Biochemist: Which surface does this 76-residue minibinder cover on its target, an N-acetyltransferase domain-containing protein from Bacillales?

Target: MTEALTIRSLTTTTELEEVRALESRVWGKEEATPVHQTLTAVKNGGLVLGAFLNEKLIGFQYSFPGFDGTCVYLCSHILAVDPAYRSMGIGAKLKHAQRQESKKIGYSYISWTYDPLESANGYLNIGKLGAVCSTYIENCYGDMNDPLNADLPSDRFVVEWASSEDTKRAQLLYTPDQIMDASLIQWTLTNEGFPSVTDIDEKLLDHDVVSVAIPSAFQQMKEASPSLALDWRMRTRHVFQTCFAKGFEVTDFMKYPESSAPVHFYILTKKEVQK

Starting binder: DDWDDDDFSDDGRGRGYDRSHMGPLPPDQMERFLRELIRNFPDIDEEFLDFLIQQFAPPEDRQEHDDFVRNYFASR

Structure prediction before any mutation:
Amino acid sequence: MTEALTIRSLTTTTELEEVRALESRVWGKEEATPVHQTLTAVKNGGLVLGAFLNEKLIGFQYSFPGFDGTCVYLCSHILAVDPAYRSMGIGAKLKHAQRQESKKIGYSYISWTYDPLESANGYLNIGKLGAVCSTYIENCYGDMNDPLNADLPSDRFVVEWASSEDTKRAQLLYTPDQIMDASLIQWTLTNEGFPSVTDIDEKLLDHDVVSVAIPSAFQQMKEASPSLALDWRMRTRHVFQTCFAKGFEVTDFMKYPESSAPVHFYILTKKEVQK
Amino acid sequence: DDWDDDDFSDDGRGRGYDRSHMGPLPPDQMERFLRELIRNFPDIDEEFLDFLIQQFAPPEDRQEHDDFVRNYFASR
Repeated sequence: MTEALTIRSLTTTTELEEVRALESRVWGKEEATPVHQTLTAVKNGGLVLGAFLNEKLIGFQYSFPGFDGTCVYLCSHILAVDPAYRSMGIGAKLKHAQRQESKKIGYSYISWTYDPLESANGYLNIGKLGAVCSTYIENCYGDMNDPLNADLPSDRFVVEWASSEDTKRAQLLYTPDQIMDASLIQWTLTNEGFPSVTDIDEKLLDHDVVSVAIPSAFQQMKEASPSLALDWRMRTRHVFQTCFAKGFEVTDFMKYPESSAPVHFYILTKKEVQK
Repeated sequence: DDWDDDDFSDDGRGRGYDRSHMGPLPPDQMERFLRELIRNFPDIDEEFLDFLIQQFAPPEDRQEHDDFVRNYFASR
């Protein structure tokens, strides 16, 4: 039986209840977005997209308006795919549908946040989607004084993704060796096989292109060595903030050439001064 | 290929990918936001504007923005 995947905008109470039910079943009732909120949002410039496989809802994307001080943009709030259907490209399809709908509604760009040390999200957001980043938020969700979470601040990239632009413009200008040589962070392997920061080379910021190494398996690192994960958080916080203060923007992402790589790289370029 | 999926490996909160967060807006920017929304969406619900105020305005500014919204709907 051929599986038929469809993505469509959800606007009715019945459809939005399906979203709430999926959230409740998979992520728990406290995580589920109330139908009152999503119904009001879709009537008022927001968007809920559903992904259906053989008429079963298996993923969704929820957005509502935001403001940057000058224009209203589409704030991308939740992207969720049923774990049983992950690795099927559903998230990317939902994002591309979101981009198309945001353009139809009239938004200039879409913005959201993610943890810069989650390298899969860096690859997907920056590398594949072509979003860019020049804003870093320290400890986005605050310190809850929860003993299980007190060790690692919830820092985030704020990314922007143009509603009408083609993703192909972001091209790698350098070889993999050149990107690895341009890394502001130098590292070595621990005995357990995780990368550990050994040095930060800020002199490279005199160049127009730099890179930043990040761990390839940050969630595994957090479980295995919370102190190492915290060191990566604090070191990369400093490096990204310094880059952004000097006018750099994250514009691309490079996977390390080998399949079991300990790190991957953000690529940062200095914004052009228009004259 | 070695990096083989769109799988979102985050999140310790039971949610995947795309977690939005927008910091508090200064009062003049919040008012511009509300006015721009009303211009673009003339049938916008008061409850939705209240939701956005809760999301984007610091607590100390919320009464000012609540009053703006109330006055707009009373004059409509």

Structural biologist: It covers a long stretch. The binder's acidic opening loop lies by target R86 and S87, a short strand pairs with the target strand around I78, and two helices cover target N44 and the hydrophobic patch from F64 to F67. All structures and binding effects here are predictions, not measurements, and may be mistaken.

Biochemist: What does the first trial, L25I, do?

Structural biologist: Predicted binding is improved, making this the current lead. Binder L25, in a loop, rests against target F67, whereas isoleucine only grazes it. The pose also shifts: binder D1 gains a salt bridge to target K255 and binder W3 meets target F253, while binder R15 loses its salt bridges. The benefit may come from that rearrangement.

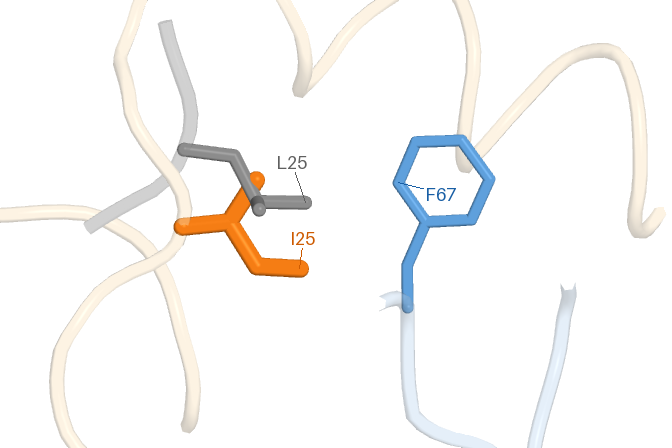
Binder L25I beside target F67, with the old side chain gray, the new one orange and target residues blue. Each close-up shows one of several predicted models, with close polar atoms joined by dashes; the discussion ignores those that don't recur across predictions.

Biochemist: What about D18A, in the binder's strand?

Structural biologist: Predicted binding is greatly reduced, so the current lead stands. In the shifted pose, aspartate and alanine both make a backbone hydrogen bond with target L79. Farther off, binder D4 loses its bond to the backbone of target S87, and binder D6 leaves target V81 and I90. The local contacts don't explain the drop.

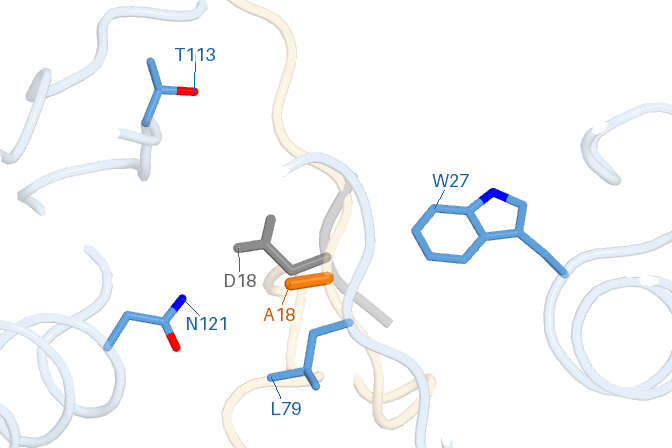
Binder D18A with target W27, L79, T113 and N121.

Biochemist: And D43L?

Structural biologist: It sharply reduces predicted binding and is dropped. Binder D43 sits in the loop between the helices, just brushing target N44. The variant cannot be placed reliably, so leucine's contacts are unknown. Aspartate often stabilizes turns, and perhaps it helps shape this one.

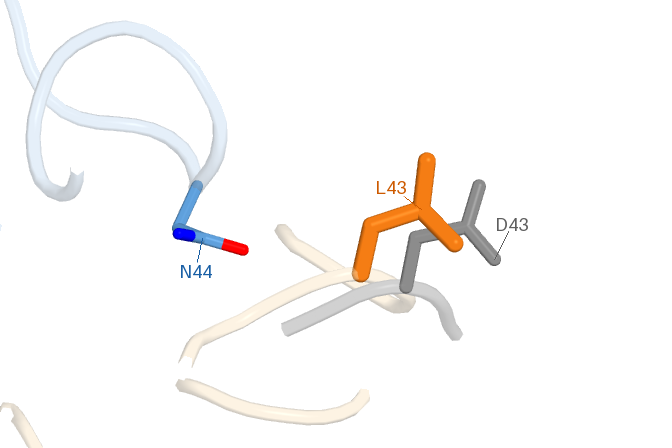
Binder D43L laid onto the earlier design's pose, near target N44.

Biochemist: What happens with D18A, G23P and I25L together?

Structural biologist: Predicted binding is greatly improved, and all three enter the current lead. Binder A18 keeps the backbone bond to target L79, proline settles against target I137, which glycine hardly reached, and the restored leucine regains target F67. Proline may also stiffen the loop. Since the other two substitutions are each unfavorable alone, I suspect the proline or the combination, but no variant isolates G23P.

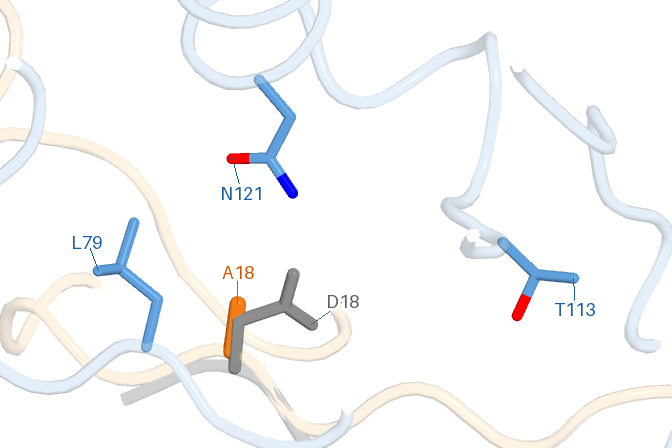
Binder D18A with target L79, T113 and N121.

Biochemist: How do I44V, F48P and L52Y fare?

Structural biologist: They bring a large reduction in predicted binding, and none is kept. Binder V44 still touches target N44, and binder Y52 retains target F64 while adding P65 and a hydrogen bond to the N44 backbone. Proline at 48, however, loses phenylalanine's contacts with target A41 and P65. It may also distort the second helix, though the effects can't be separated.

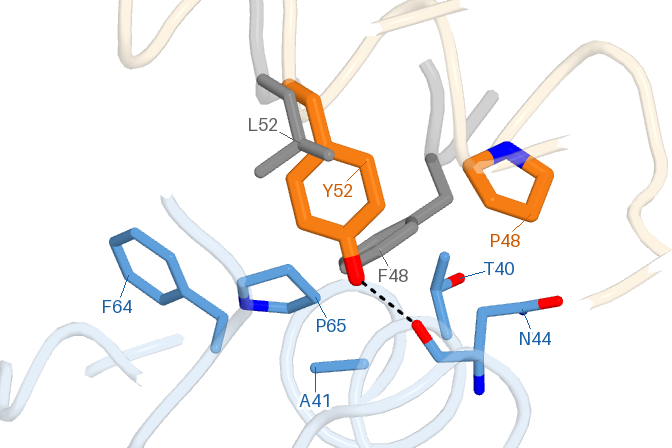
Binder F48P and L52Y with target T40, A41, N44, F64 and P65.

Biochemist: What about D4S, R32Y and F48L?

Structural biologist: Predicted binding is essentially unchanged, and the current lead stays. Serine gives up aspartate's salt bridge to target R86 and hydrogen bonds to S87. Tyrosine, in the first helix, still meets target F67 but lacks arginine's bond to the G69 backbone. Leucine keeps target T40, A41 and N44 while losing P65. Together, these losses seem tolerable.

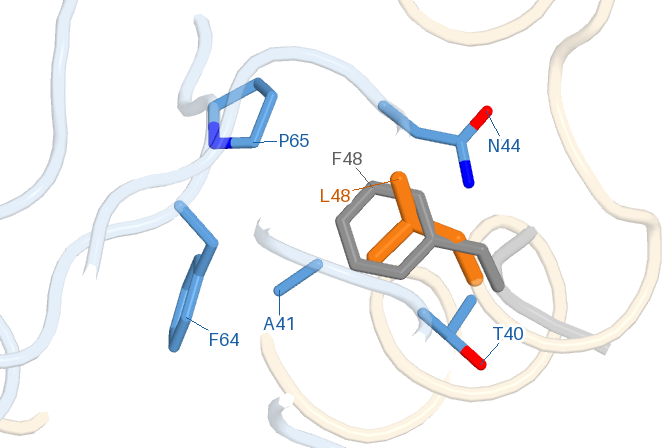
Binder F48L with target T40, A41, N44, F64 and P65.

Biochemist: And D4N on its own?

Structural biologist: That leaves predicted binding about unchanged, so D4 remains. The neutral asparagine only skims target R86 and S87, without the salt bridge or hydrogen bonds. Such polar contacts compete with water, which may be why they seem to add little here.

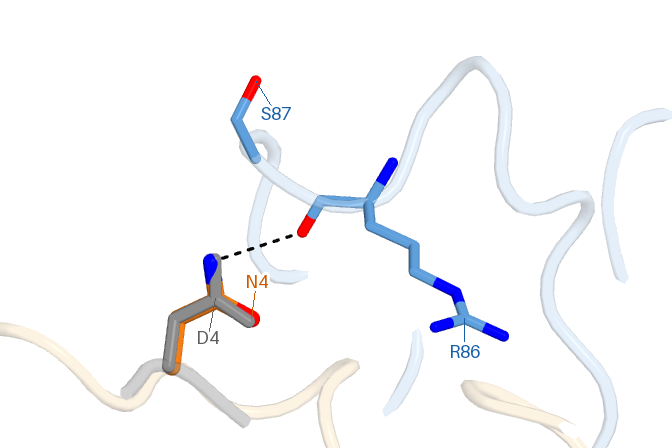
Binder D4N with target R86 and S87.

Biochemist: What does S9G do in the same loop?

Structural biologist: Predicted binding is effectively unchanged, and glycine isn't adopted. Binder S9 hydrogen-bonds to target N121 through its backbone, and glycine does likewise, so the hydroxyl appears dispensable.

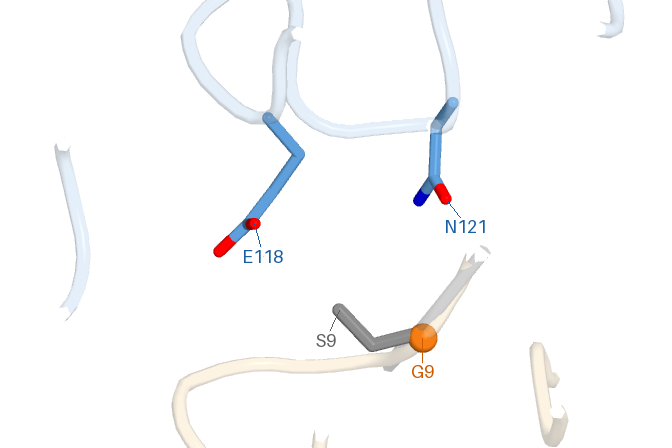
Binder S9G with target E118 and N121.

Biochemist: And S9A?

Structural biologist: Again predicted binding is about unchanged, so serine stays. Alanine trades the bond to target N121 for nonpolar contact with L79, A80 and V81. This part of the loop may have several similarly favorable arrangements.

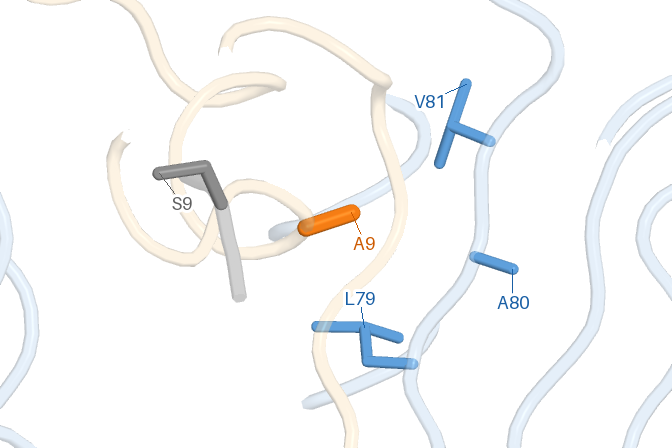
Binder S9A with target L79, A80 and V81, the old binder laid onto the new pose.

Biochemist: What comes of combining D1E, G12L and L25F?

Structural biologist: Predicted binding is strongly reduced, and the set is discarded. Glutamate loses the salt bridge from binder D1 to target K255. Leucine finds no stable partner, where glycine lay lightly against target E118 and Q219. Phenylalanine at 25 maintains contact with target F67. Replacing glycine might restrict the loop, but no single substitution can be blamed.

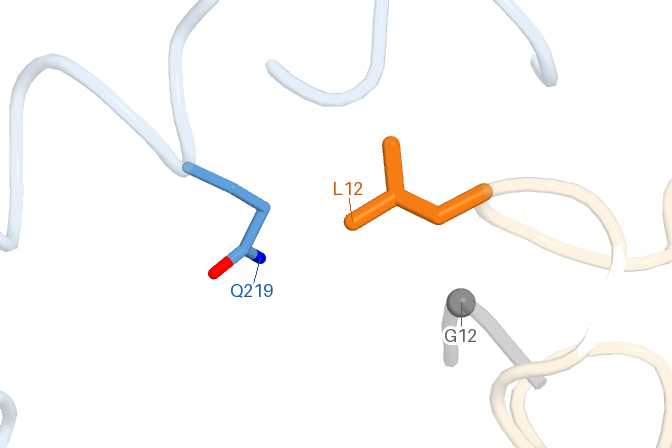
Binder G12L near target Q219, the old binder laid onto the new pose.

Biochemist: How does F8M compare?

Structural biologist: Predicted binding is roughly unchanged, and F8 is retained. The ring lies against target L79, V81 and L124, while methionine meets L79, A80 and V81. A flexible hydrophobic chain apparently suits this nonpolar surface about as well.

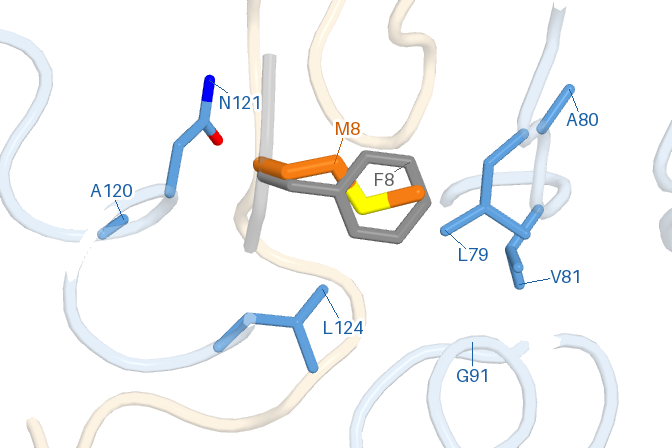
Binder F8M with target residues including L79, A80, V81 and L124.

Biochemist: What about F41R, between the helices?

Structural biologist: It improves predicted binding and joins the current lead. Phenylalanine touches target N44 and G45, and arginine keeps only N44. Nearby, though, binder E36 gains contact with target V72, and binder D45 fits against target N44. A charged side chain may suit this loop if it is partly exposed, letting its neighbors settle.

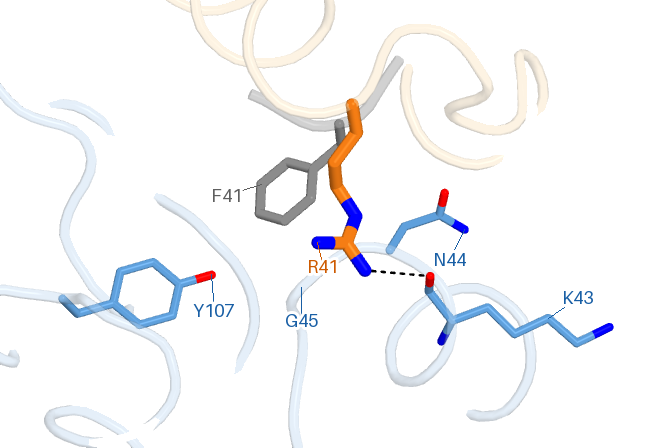
Binder F41R with target K43, N44, G45 and Y107.

Biochemist: And F51L, in the second helix?

Structural biologist: Predicted binding is reduced, so phenylalanine stays. Its ring spans target Q37 and F64, whereas leucine reaches only Q37. Losing the aromatic contact with F64 is the likely cost.

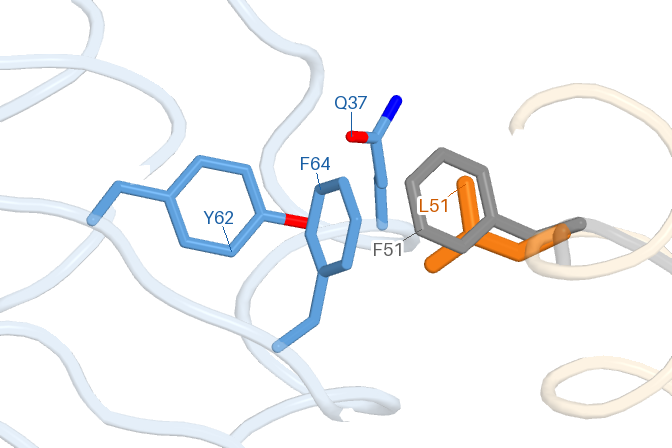
Binder F51L with target Q37, Y62 and F64.

Biochemist: What do D2E, G12Q and Y17F do together?

Structural biologist: They leave predicted binding about unchanged and aren't carried forward. Glutamate brushes target K255, where aspartate had no lasting partner. Glutamine swaps glycine's faint contacts for equally faint ones with target D146 and N149, so glycine isn't essential at 12 in this setting. Phenylalanine keeps tyrosine's contacts with target E23, W27, I78 and A80 but loses the hydrogen bond to E23. A new salt bridge from binder R13 to target E23 may compensate.

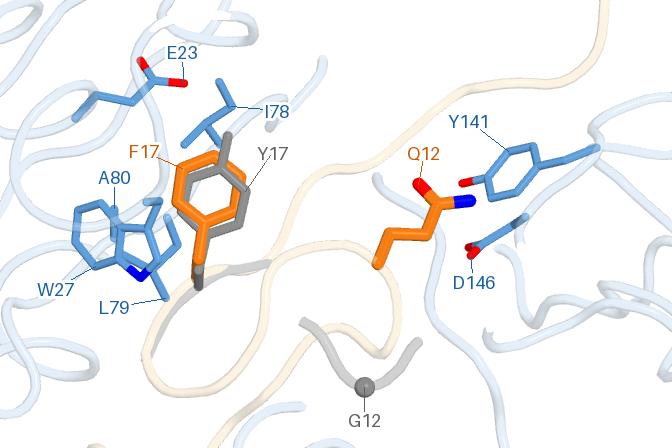
Binder Y17F and G12Q with target residues including E23, W27, I78, A80 and D146.

Biochemist: What is the effect of F48Y?

Structural biologist: Predicted binding is reduced, and the current lead holds. Tyrosine keeps target T40, A41, N44 and P65 but loses F64, and binder D45 loses its backbone bond and close fit with target N44. Accommodating the hydroxyl probably displaces the ring and the neighboring loop.

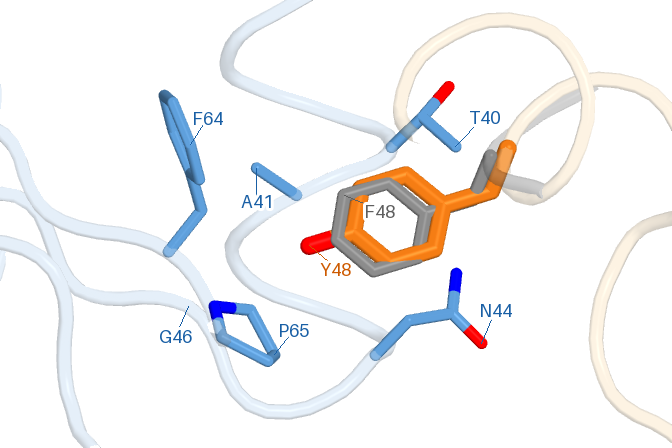
Binder F48Y with target residues including T40, A41, N44, F64 and P65.

Biochemist: Which design ranks best overall?

Structural biologist: The one carrying D18A, G23P and F41R, with the original leucine at 25. Its predicted binding is greatly improved over the start, and its interface is modelled with confidence.

Final binder: DDWDDDDFSDDGRGRGYARSHMPPLPPDQMERFLRELIRNRPDIDEEFLDFLIQQFAPPEDRQEHDDFVRNYFASR

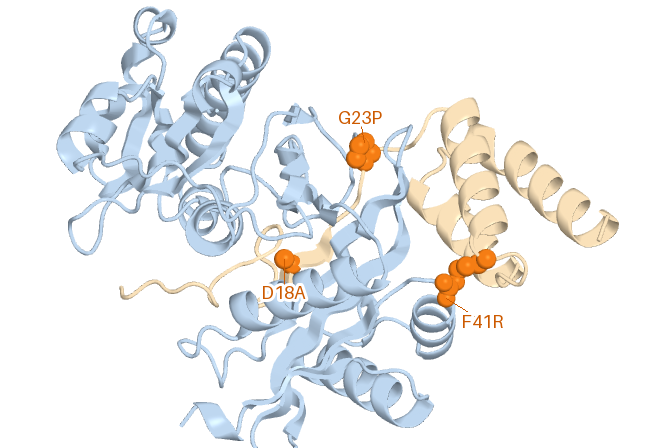
The whole final complex, with the target pale blue, the binder pale orange and side chains that differ from the start as orange spheres.

Biochemist: So what does this target want from a binder?

Structural biologist: The predictions favor hydrophobic cover for target F64 through F67, supplied by binder L25, F33, F48, F51 and F56, although 33 and 56 are never varied. Phenylalanine does better than leucine at 51 and better than tyrosine at 48, where leucine is tolerated in combination. Beside target N44, arginine is preferred to phenylalanine at binder position 41.

In the middle, they favor backbone pairing with the target strand from H77 to V81, an aromatic ring at binder 17, and proline at 23 against target I137. That proline is supported only together with A18 and L25, and D18A alone is costly. The opening loop places a hydrophobic residue, phenylalanine or methionine, at 8 and acidic residues near target R86, K128 and R156, while binder positions 4 and 9 accept other small residues.

The substitutions to avoid, by these predictions, are D43L, F48Y and F51L, along with the combination that puts proline into the second helix and the grouping of D1E, G12L and L25F.